Substitutions in a minibinder for a Rieske iron-sulfur subunit

The surface this binder covers is a patch of loops and adjoining strands, bearing cysteine, histidine, proline and arginine side chains, on the cytochrome bc1 complex Rieske iron-sulfur subunit from Streptomycetaceae. The 91-residue binder lays two helices across it.

Target sequence: MLAKASDIPEGGGKVFGDQGVVVTQPTKGEFKAFSSQCTHQGCAVSRIADGVIVCPCHNSEFSAADGSVRKGPAAQPLPAKNISVTNGEIRLV

Starting binder: SHRYRMYRMELMMVQMMIKMVQGMMHFLEDMADALENGGNANDPRTRRMIRMLKMMIRMLQRMLELLARMMQYLEDEIRRERRRMRRHNHQ

Backbone model:
């Protein structure tokens, strides 16, 4: 089990650094997952605010919905990760 | 509440630390870039200095990752405390 669904803020997300994953809930009940490794220089992304995932090293921003770059210096999206959500539990698949 | 104000103060301190570490890292990055683009870039002494700067940059990146996780924790605690205070005020 990666996380409980209740641990993921609605309209936000949470970073699971030990697993290299960030999980977002861009709309209520819909969960997305991405690599937490920033595509610029490999720093772990840190927080999710206002629909973006932010890397602390150079402030690159990625969409919480699809991982696309919203603000550089990163130039490539965060790779998507496959997850399942059953019985309120989120798992990497 | 007392806990709410404590968490907010800690969050502001962590945010300030992040900005300071980012500034130090960017300064070291500029130094490493200047040495790499300079006329002595292939000199062994210059190469050693560039490697040392890059190791220092990586250490600062690890520190930023830690500070950012602390920031996430504090933001979560502030949200929980705000919810607790709202429920108390409605009773």
């Amino acid at each position: 089990m990666l996380a409980k669904a209740s641990d993921i803020p609605e309209g936000g997300g949470k970073v699971f650094g030990d697993q290299g994953v960030v999980v977002t809930q861009p709309t209520k009940g819909e969960f997305k997952a991405f690599s937490s490794q920033c595509t610029h220089q490999g720093c772990a992304v840190s927080r999710i605010a206002d629909g973006v995932i932010v890397c602390p090293c150079h402030n690159s921003e990625f969409s919480a919905a699809d991982g696309s770059v919203r603000k550089g210096p990163a130039a490539q999206p965060l790779p998507a990760k496959n997850i399942s959500v059953t019985n309120g539990e989120i798992r990497l698949v | 509440s007392h806990r709410y104000r404590m968490y907010r103060m800690e969050l502001m301190m962590v945010q300030m630390m992040i900005k300071m570490v980012q500034g130090m890292m960017h300064f070291l990055e500029d130094m490493a870039d200047a040495l790499e683009n300079g006329g002595n870039a292939n000199d062994p002494r210059t190469r050693r200095m560039i490697r040392m700067l890059k190791m220092m940059i990586r250490m600062l990146q690890r520190m930023l990752e830690l500070l950012a996780r602390m920031m996430q924790y504090l933001e979560d605690e502030i949200r929980r405390e705000r919810r607790r205070m709202r429920r108390h005020n409605h009773q």

All structures and effects here are computed predictions, and none has been confirmed by experiment. Each design is made from the running best, initially the starting binder, and compared with it. Substitutions are always in the binder, and target residues are marked as such.

1. Problem: E65, on helix 2, packs against target C43 and A44 and hydrogen-bonds to the A44 backbone. What does E65Q do? Solution: It is predicted to be severely damaging and is dropped. The variant has no reliable placement on the target. Glutamine keeps the shape of glutamate but not its charge, which suggests that the backbone contact depends on a carboxylate, a stronger hydrogen-bond acceptor than an amide.

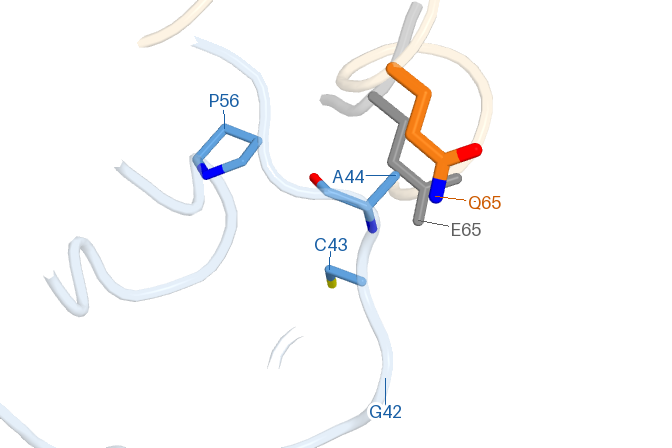
E65Q beside target G42, C43, A44 and P56, with the old side chain gray, the new one orange and target residues blue. Only one of the repeated predictions is pictured each time, with dashes for its possible hydrogen bonds; some don't hold up in repeat predictions, and the text doesn't count them.

2. Problem: A68, on helix 2, rests against target S46 and P56. How does A68K fare? Solution: The prediction is that it is heavily damaging, so alanine stays. No dependable binding arrangement emerges. The helix probably runs too close to the target here to admit a long, charged side chain.

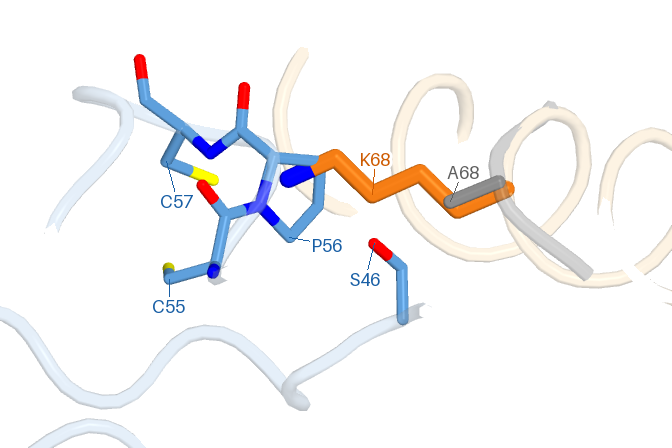
A68K, overlaid on the earlier design's pose, with target S46, C55, P56 and C57.

3. Problem: E29, on helix 1, packs on and hydrogen-bonds to target H58. On helix 2, L64 packs on target P56 and C57, and R79 grazes target P9. What follows from E29I/L64V/R79E? Solution: The set is predicted to be very damaging and is discarded. The binder's position becomes uncertain. Isoleucine cannot make the hydrogen bond and valine has less reach than leucine, but the blame cannot be divided among the three substitutions.

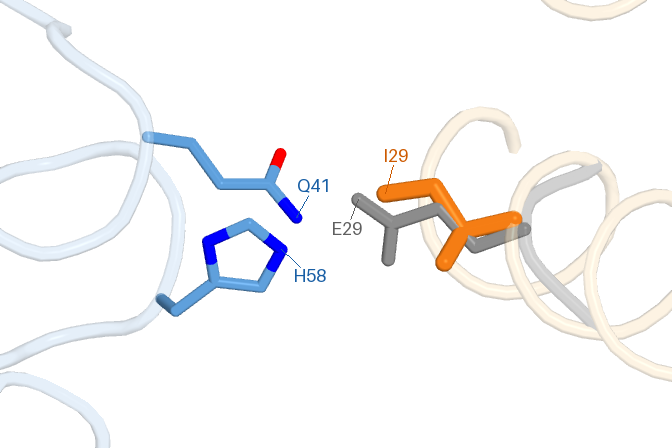
E29I, overlaid on the earlier design's pose, with target Q41 and H58.

4. Problem: Q22, on helix 1, hydrogen-bonds to target N59 and the target P56 backbone, while E75, on helix 2, forms a salt bridge with target R47. What is the effect of Q22N/E75L? Solution: This pair is predicted to be severely damaging, and the starting binder remains the running best. No trustworthy complex is obtained. The shorter asparagine may fall short of its partners, and leucine cannot form a salt bridge. Either could be responsible.

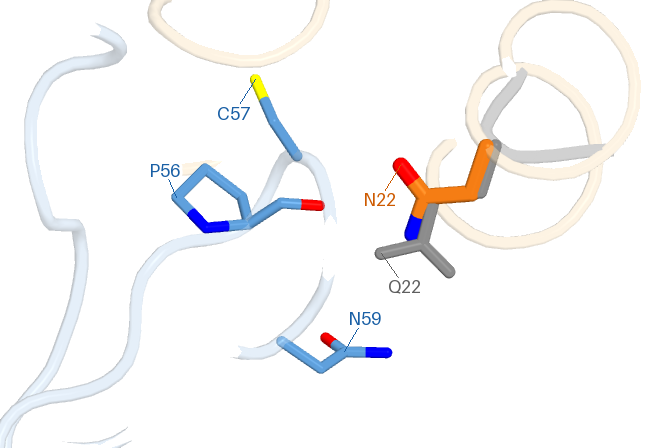
Q22N, overlaid on the earlier design's pose, with target P56, C57 and N59.

5. Problem: A68 presses its methyl group against target S46 and P56. What happens with A68G? Solution: It is predicted to be advantageous, and this design becomes the running best. G68 only brushes target S46 and R47. Binder Q72 now packs on target R47 and hydrogen-bonds to the target I48 backbone, while binder H26 loses its bond to the target C57 backbone. Glycine usually costs helix stability, but here it may let the helix settle better, consistent with the lack of room inferred for lysine.

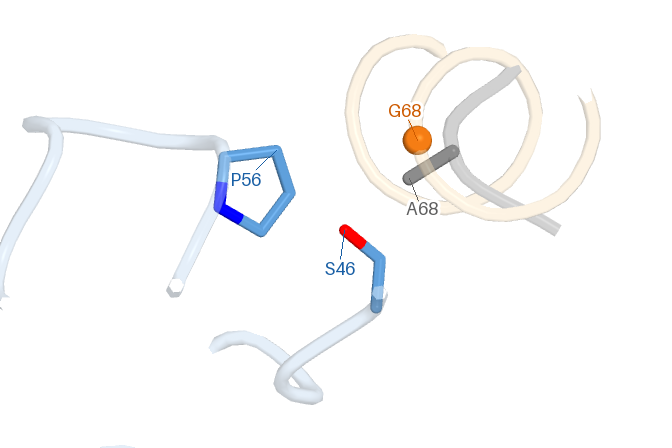
A68G with target S46 and P56.

6. Problem: M25, on helix 1, packs on target C57 and H58. How does M25I compare? Solution: It is predicted to be strongly damaging, so methionine is kept. I25 hardly reaches either residue, probably because its shorter, branched side chain cannot span the gap. Elsewhere, binder Q72 moves from target R47 and I48 to target V15, and binder D76 forms a salt bridge with target K14, without making up the loss.

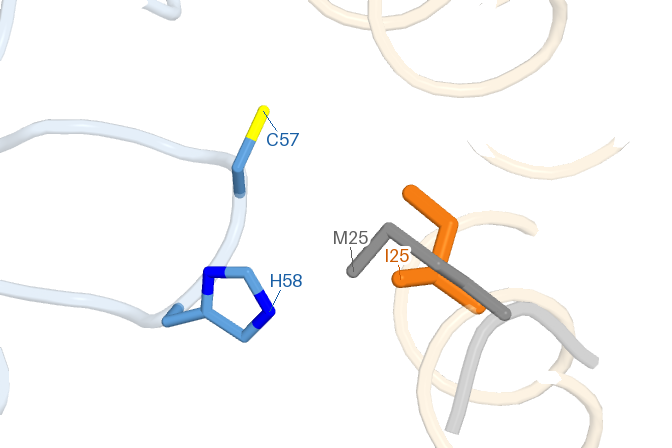
M25I with target C57 and H58.

7. Problem: On helix 2, E75 forms a salt bridge with target R47, and H90 has no lasting target contact. What does E75D/H90N do? Solution: The pair is predicted to be advantageous, and both substitutions are carried forward. D75 keeps the salt bridge, and N90 stays clear of the target. Binder Q72 shifts to target V15, and binder D76 pairs with target K14, but these changes also accompany M25I and so do not explain the gain by themselves. The shorter acid is the likelier contributor, though it is not tested alone.

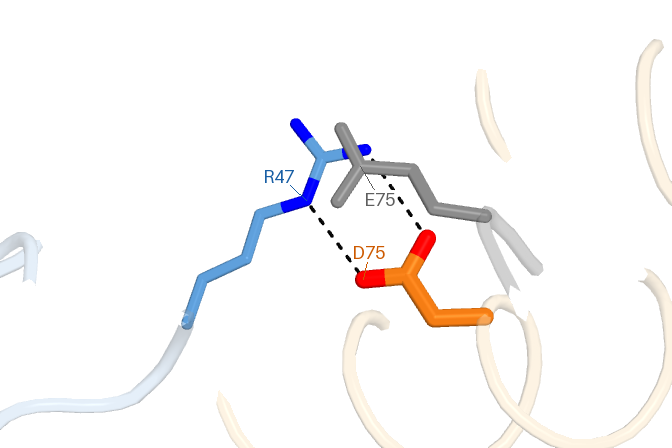
E75D with target R47.

8. Problem: H2, at the start of helix 1, has no regular contact with the target. What is expected of H2F? Solution: It is predicted to be tolerated, with essentially no change, and is not adopted. F2 also lies off the interface, so its ring presumably has nothing on the target to pack against.

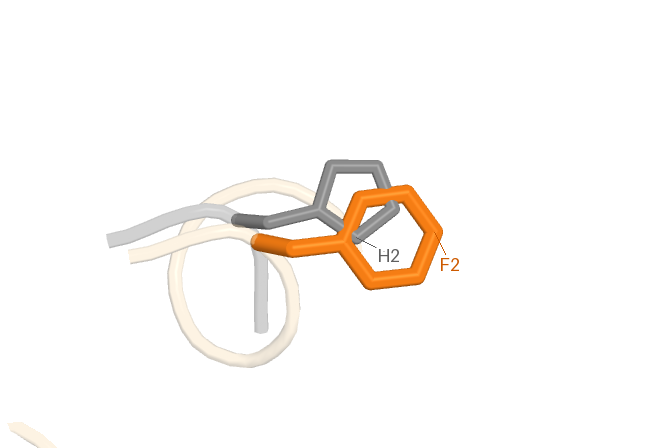
H2F, with no target residue near enough to be drawn.

9. Problem: H26, on helix 1, now only skims target C57 and H58. What comes of H26F? Solution: This substitution is predicted to be advantageous and joins the running best. F26 packs on target H58. Histidine has already lost its backbone hydrogen bond, so a larger, nonpolar ring probably gives up little while covering the target's imidazole better.

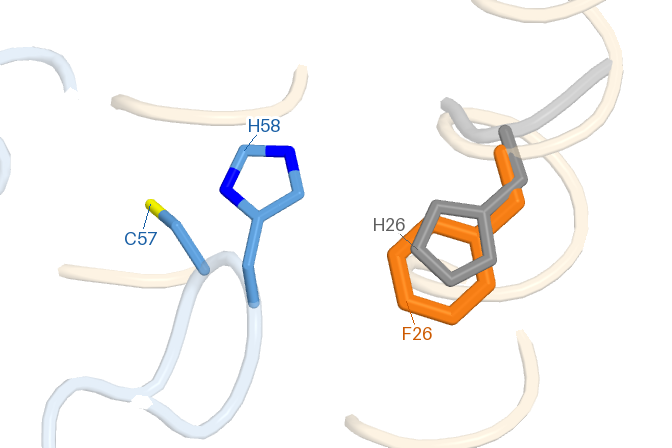
H26F with target C57 and H58.

10. Problem: On helix 2, E65 contacts target C43 and A44, Q72 packs on target V15 and hydrogen-bonds to its backbone, and R79 packs on target P9. How does E65M/Q72Y/R79L fare? Solution: Together they are predicted to be severely damaging, and none is kept. The binder finds no well-defined position. Given the result for E65Q, losing the carboxylate may be enough, which leaves the effects of Q72Y and R79L unknown.

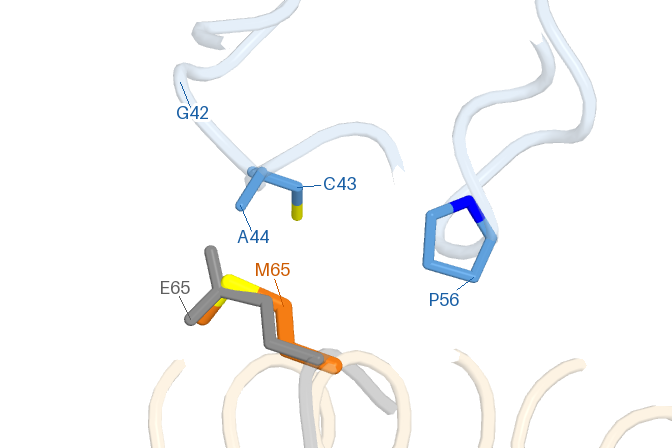
E65M with target G42, C43, A44 and P56.

11. Problem: H2 and H88 sit near opposite ends of the binder, neither in sustained contact with the target. What does H2F/H88N change? Solution: The pair is predicted to be tolerated, with no real gain, so the running best stands. Neither new side chain engages the target, which likely explains the indifference.

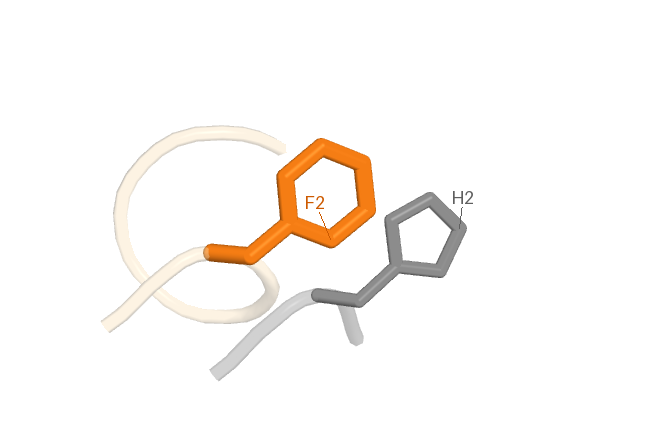
H2F, shown without target residues because none lies close by.

12. Problem: Q61, on helix 2, hydrogen-bonds to target Q41 and packs on target C43 and C57. What is the effect of Q61M? Solution: It is predicted to be tolerated, ranking about level, and glutamine is retained. M61 keeps the packing on both cysteines without the hydrogen bond. That bond seems dispensable when a side chain of similar length fills the space.

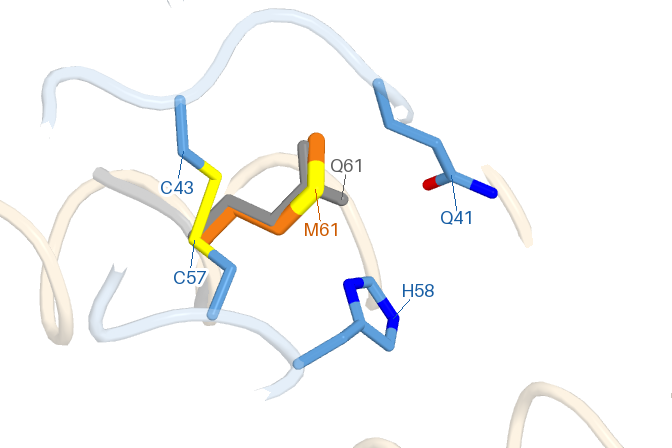
Q61M with target Q41, C43, C57 and H58.

13. Problem: M71, on helix 2, packs against target R47. What happens with M71R? Solution: It is predicted to be highly damaging and is rejected. R71 still packs on target R47 but brings a like charge close to it, so repulsion is the probable cause. Binder Q72 also leaves target V15 for the target I48 backbone, and binder R79 comes away from target P9.

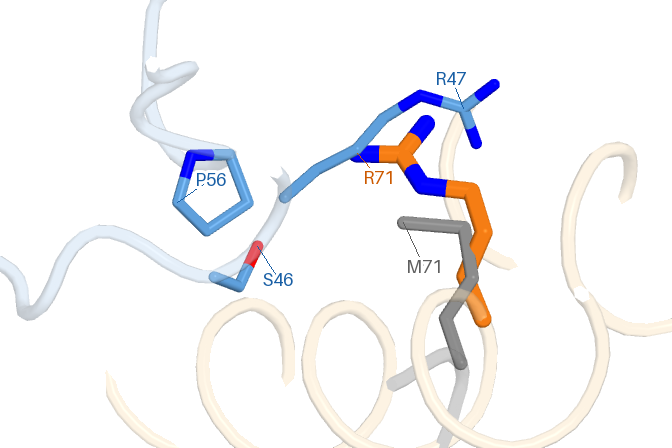
M71R with target S46, R47 and P56.

14. Problem: L64, on helix 2, packs on target P56 and C57. How does L64M compare? Solution: The exchange is predicted to be severely damaging, so leucine stays. M64 packs on the same residues, and the contacts do not explain the loss. Leucine's branched, less flexible shape may simply fit better.

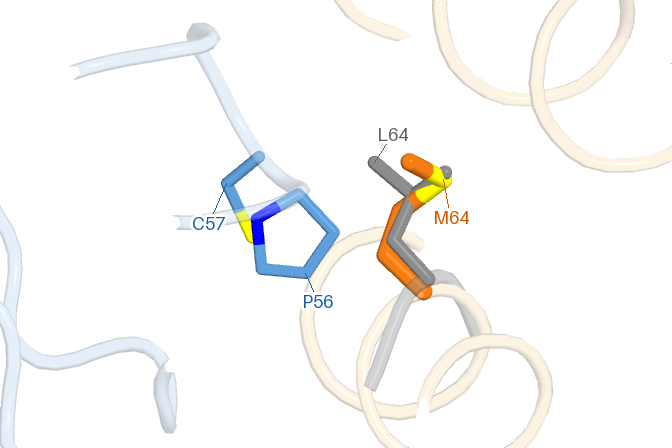
L64M with target P56 and C57.

15. Problem: On helix 1, Q15 lightly touches target R47 and I18 grazes target P56. L66, on helix 2, has no persistent target contact. What does Q15E/I18H/L66F do? Solution: The combination is predicted to be advantageous, and all three enter the running best. E15 forms a salt bridge with target R47, H18 packs on target P56 and hydrogen-bonds to its backbone, and F66 remains off the interface. Binder Q22 gains a bond to the target C57 backbone, and binder Q72 moves from target V15 to the target I48 backbone. Turning marginal contacts into specific ones plausibly helps, but no single substitution can be credited.

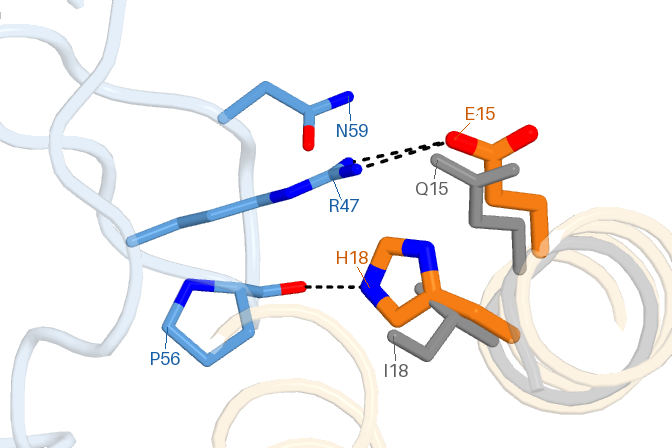
I18H and Q15E with target R47, P56 and N59.

16. Problem: E15 forms a salt bridge with target R47, and G68 just brushes target S46 and P56. What follows from E15K/G68A? Solution: The pair is predicted to be damaging and is set aside. K15 has no stable target contact. A68 packs on target P56, but binder L64 loses that proline, binder M71 loses target R47, and binder Q72 loses its bond to target I48. The charge reversal may account for part of the loss, and the restored methyl group may prop helix 2 away from the surface.

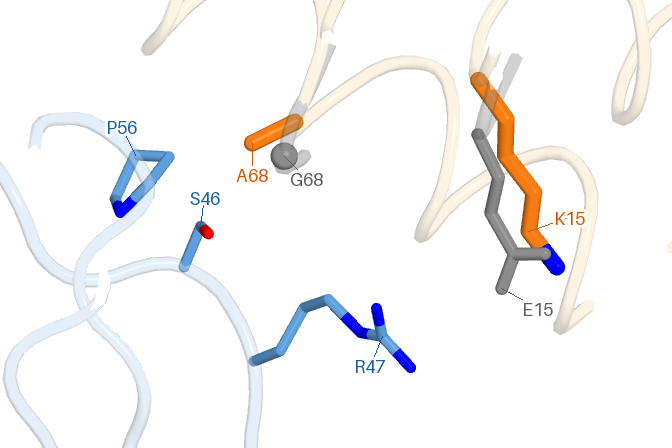
G68A and E15K with target S46, R47 and P56.

17. Problem: M71 packs on target R47, and its neighbor Q72 hydrogen-bonds to the target I48 backbone. How does M71R/Q72E fare? Solution: This design is predicted to be very damaging, leaving the running best unchanged. R71 again puts positive charge near target R47, while E72 packs on that arginine and gives up the backbone bond. Binder E15 loses its salt bridge, and binder H18 and R79 stop packing on target P56 and P9, respectively. An adjacent acid apparently cannot offset the repulsion inferred for M71R alone.

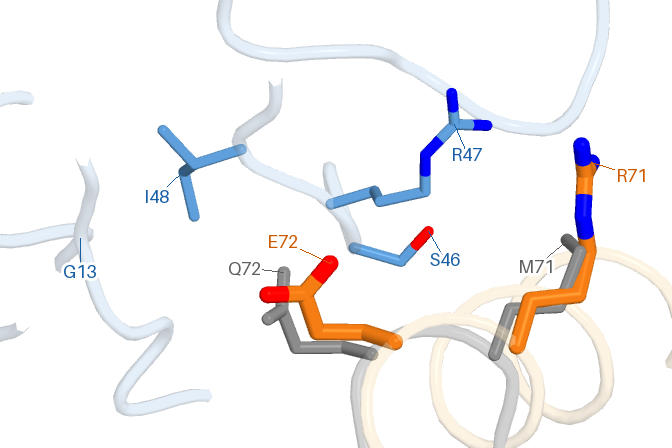
Q72E and M71R with target G13, S46, R47 and I48.

18. Problem: Q22 hydrogen-bonds to target N59 and the backbone of target P56 and C57, while Q72 bonds to the target I48 backbone. What is the effect of Q22G/Q72L? Solution: The two together are predicted to be severely damaging and are not kept. No credible docked arrangement results. Neither replacement offers side-chain hydrogen bonds, so both helices probably lose a polar anchor, though the share of each is unknown.

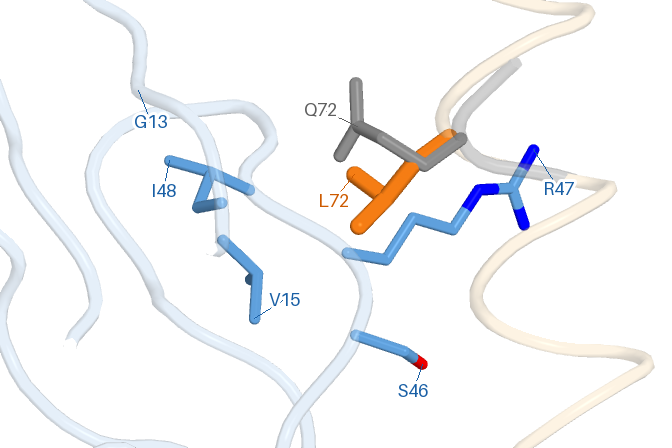
Q72L, overlaid on the earlier design's pose, with target G13, V15, S46, R47 and I48.

19. Problem: E29 packs on target H58 and hydrogen-bonds to it. What does E29R do? Solution: It is predicted to be strongly damaging, and glutamate stays. R29 makes no lasting target contact, and binder Q72 shifts from target I48 to V15. The histidine probably needs a hydrogen-bond acceptor here, a role that arginine cannot fill, nor the isoleucine of design 3.

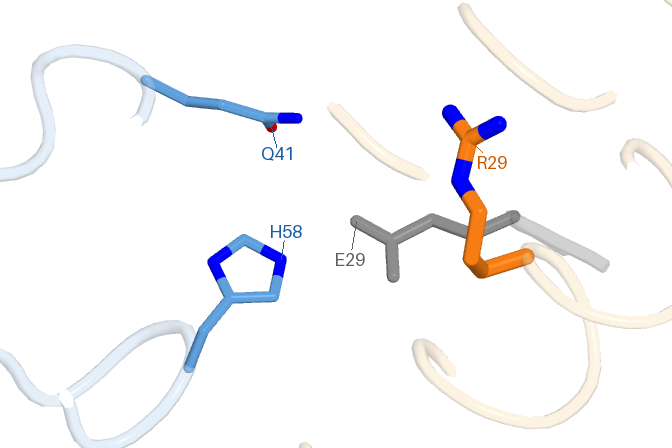
E29R with target Q41 and H58.

The best overall is design 15, which carries Q15E/I18H/H26F/L66F/A68G/E75D/H90N. It is predicted to be far better than the starting binder, and its interface is modelled with confidence.

Final binder: SHRYRMYRMELMMVEMMHKMVQGMMFFLEDMADALENGGNANDPRTRRMIRMLKMMIRMLQRMLEFLGRMMQYLDDEIRRERRRMRRHNNQ

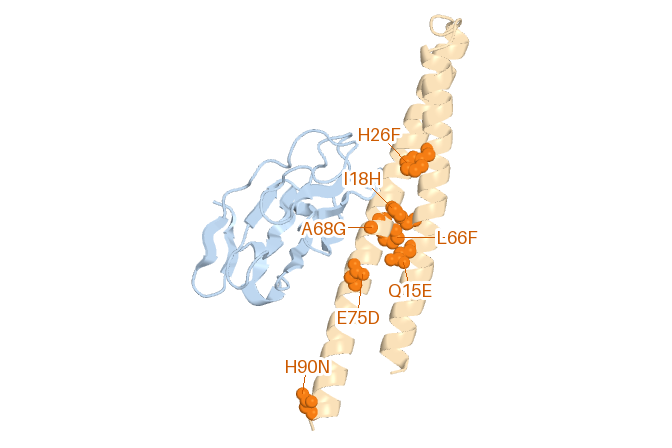
The whole final complex, with the target pale blue, the binder pale orange and side chains that differ from the start as orange spheres.

The predictions favor a binder that closely surrounds target P56, C57 and H58. That means methionine's reach at binder position 25, an aromatic ring at 26, a glutamate at 29 to meet the histidine, and leucine at 64. Glutamine at 22 and histidine at 18 add backbone hydrogen bonds, although both are assessed only alongside other substitutions. Beside target C43 and A44, binder position 65 favors glutamate, while 61 accepts glutamine or methionine.

Around target R47, the predictions favor acids at binder positions 15 and 75, uncharged packing from methionine at 71, and glycine at 68, where space appears tight. Binder Q72 and R79 extend the interface to target I48 and P9, but their individual worth is unresolved. The changes tried at binder positions 2 and 88 make little difference.

The predictions argue against positive charge facing target R47 or H58, bulk at binder position 68, and stripping out the polar anchors. Even conservative exchanges call for caution where the fit is close, since E65Q, M25I and L64M are each predicted to be severely damaging on their own.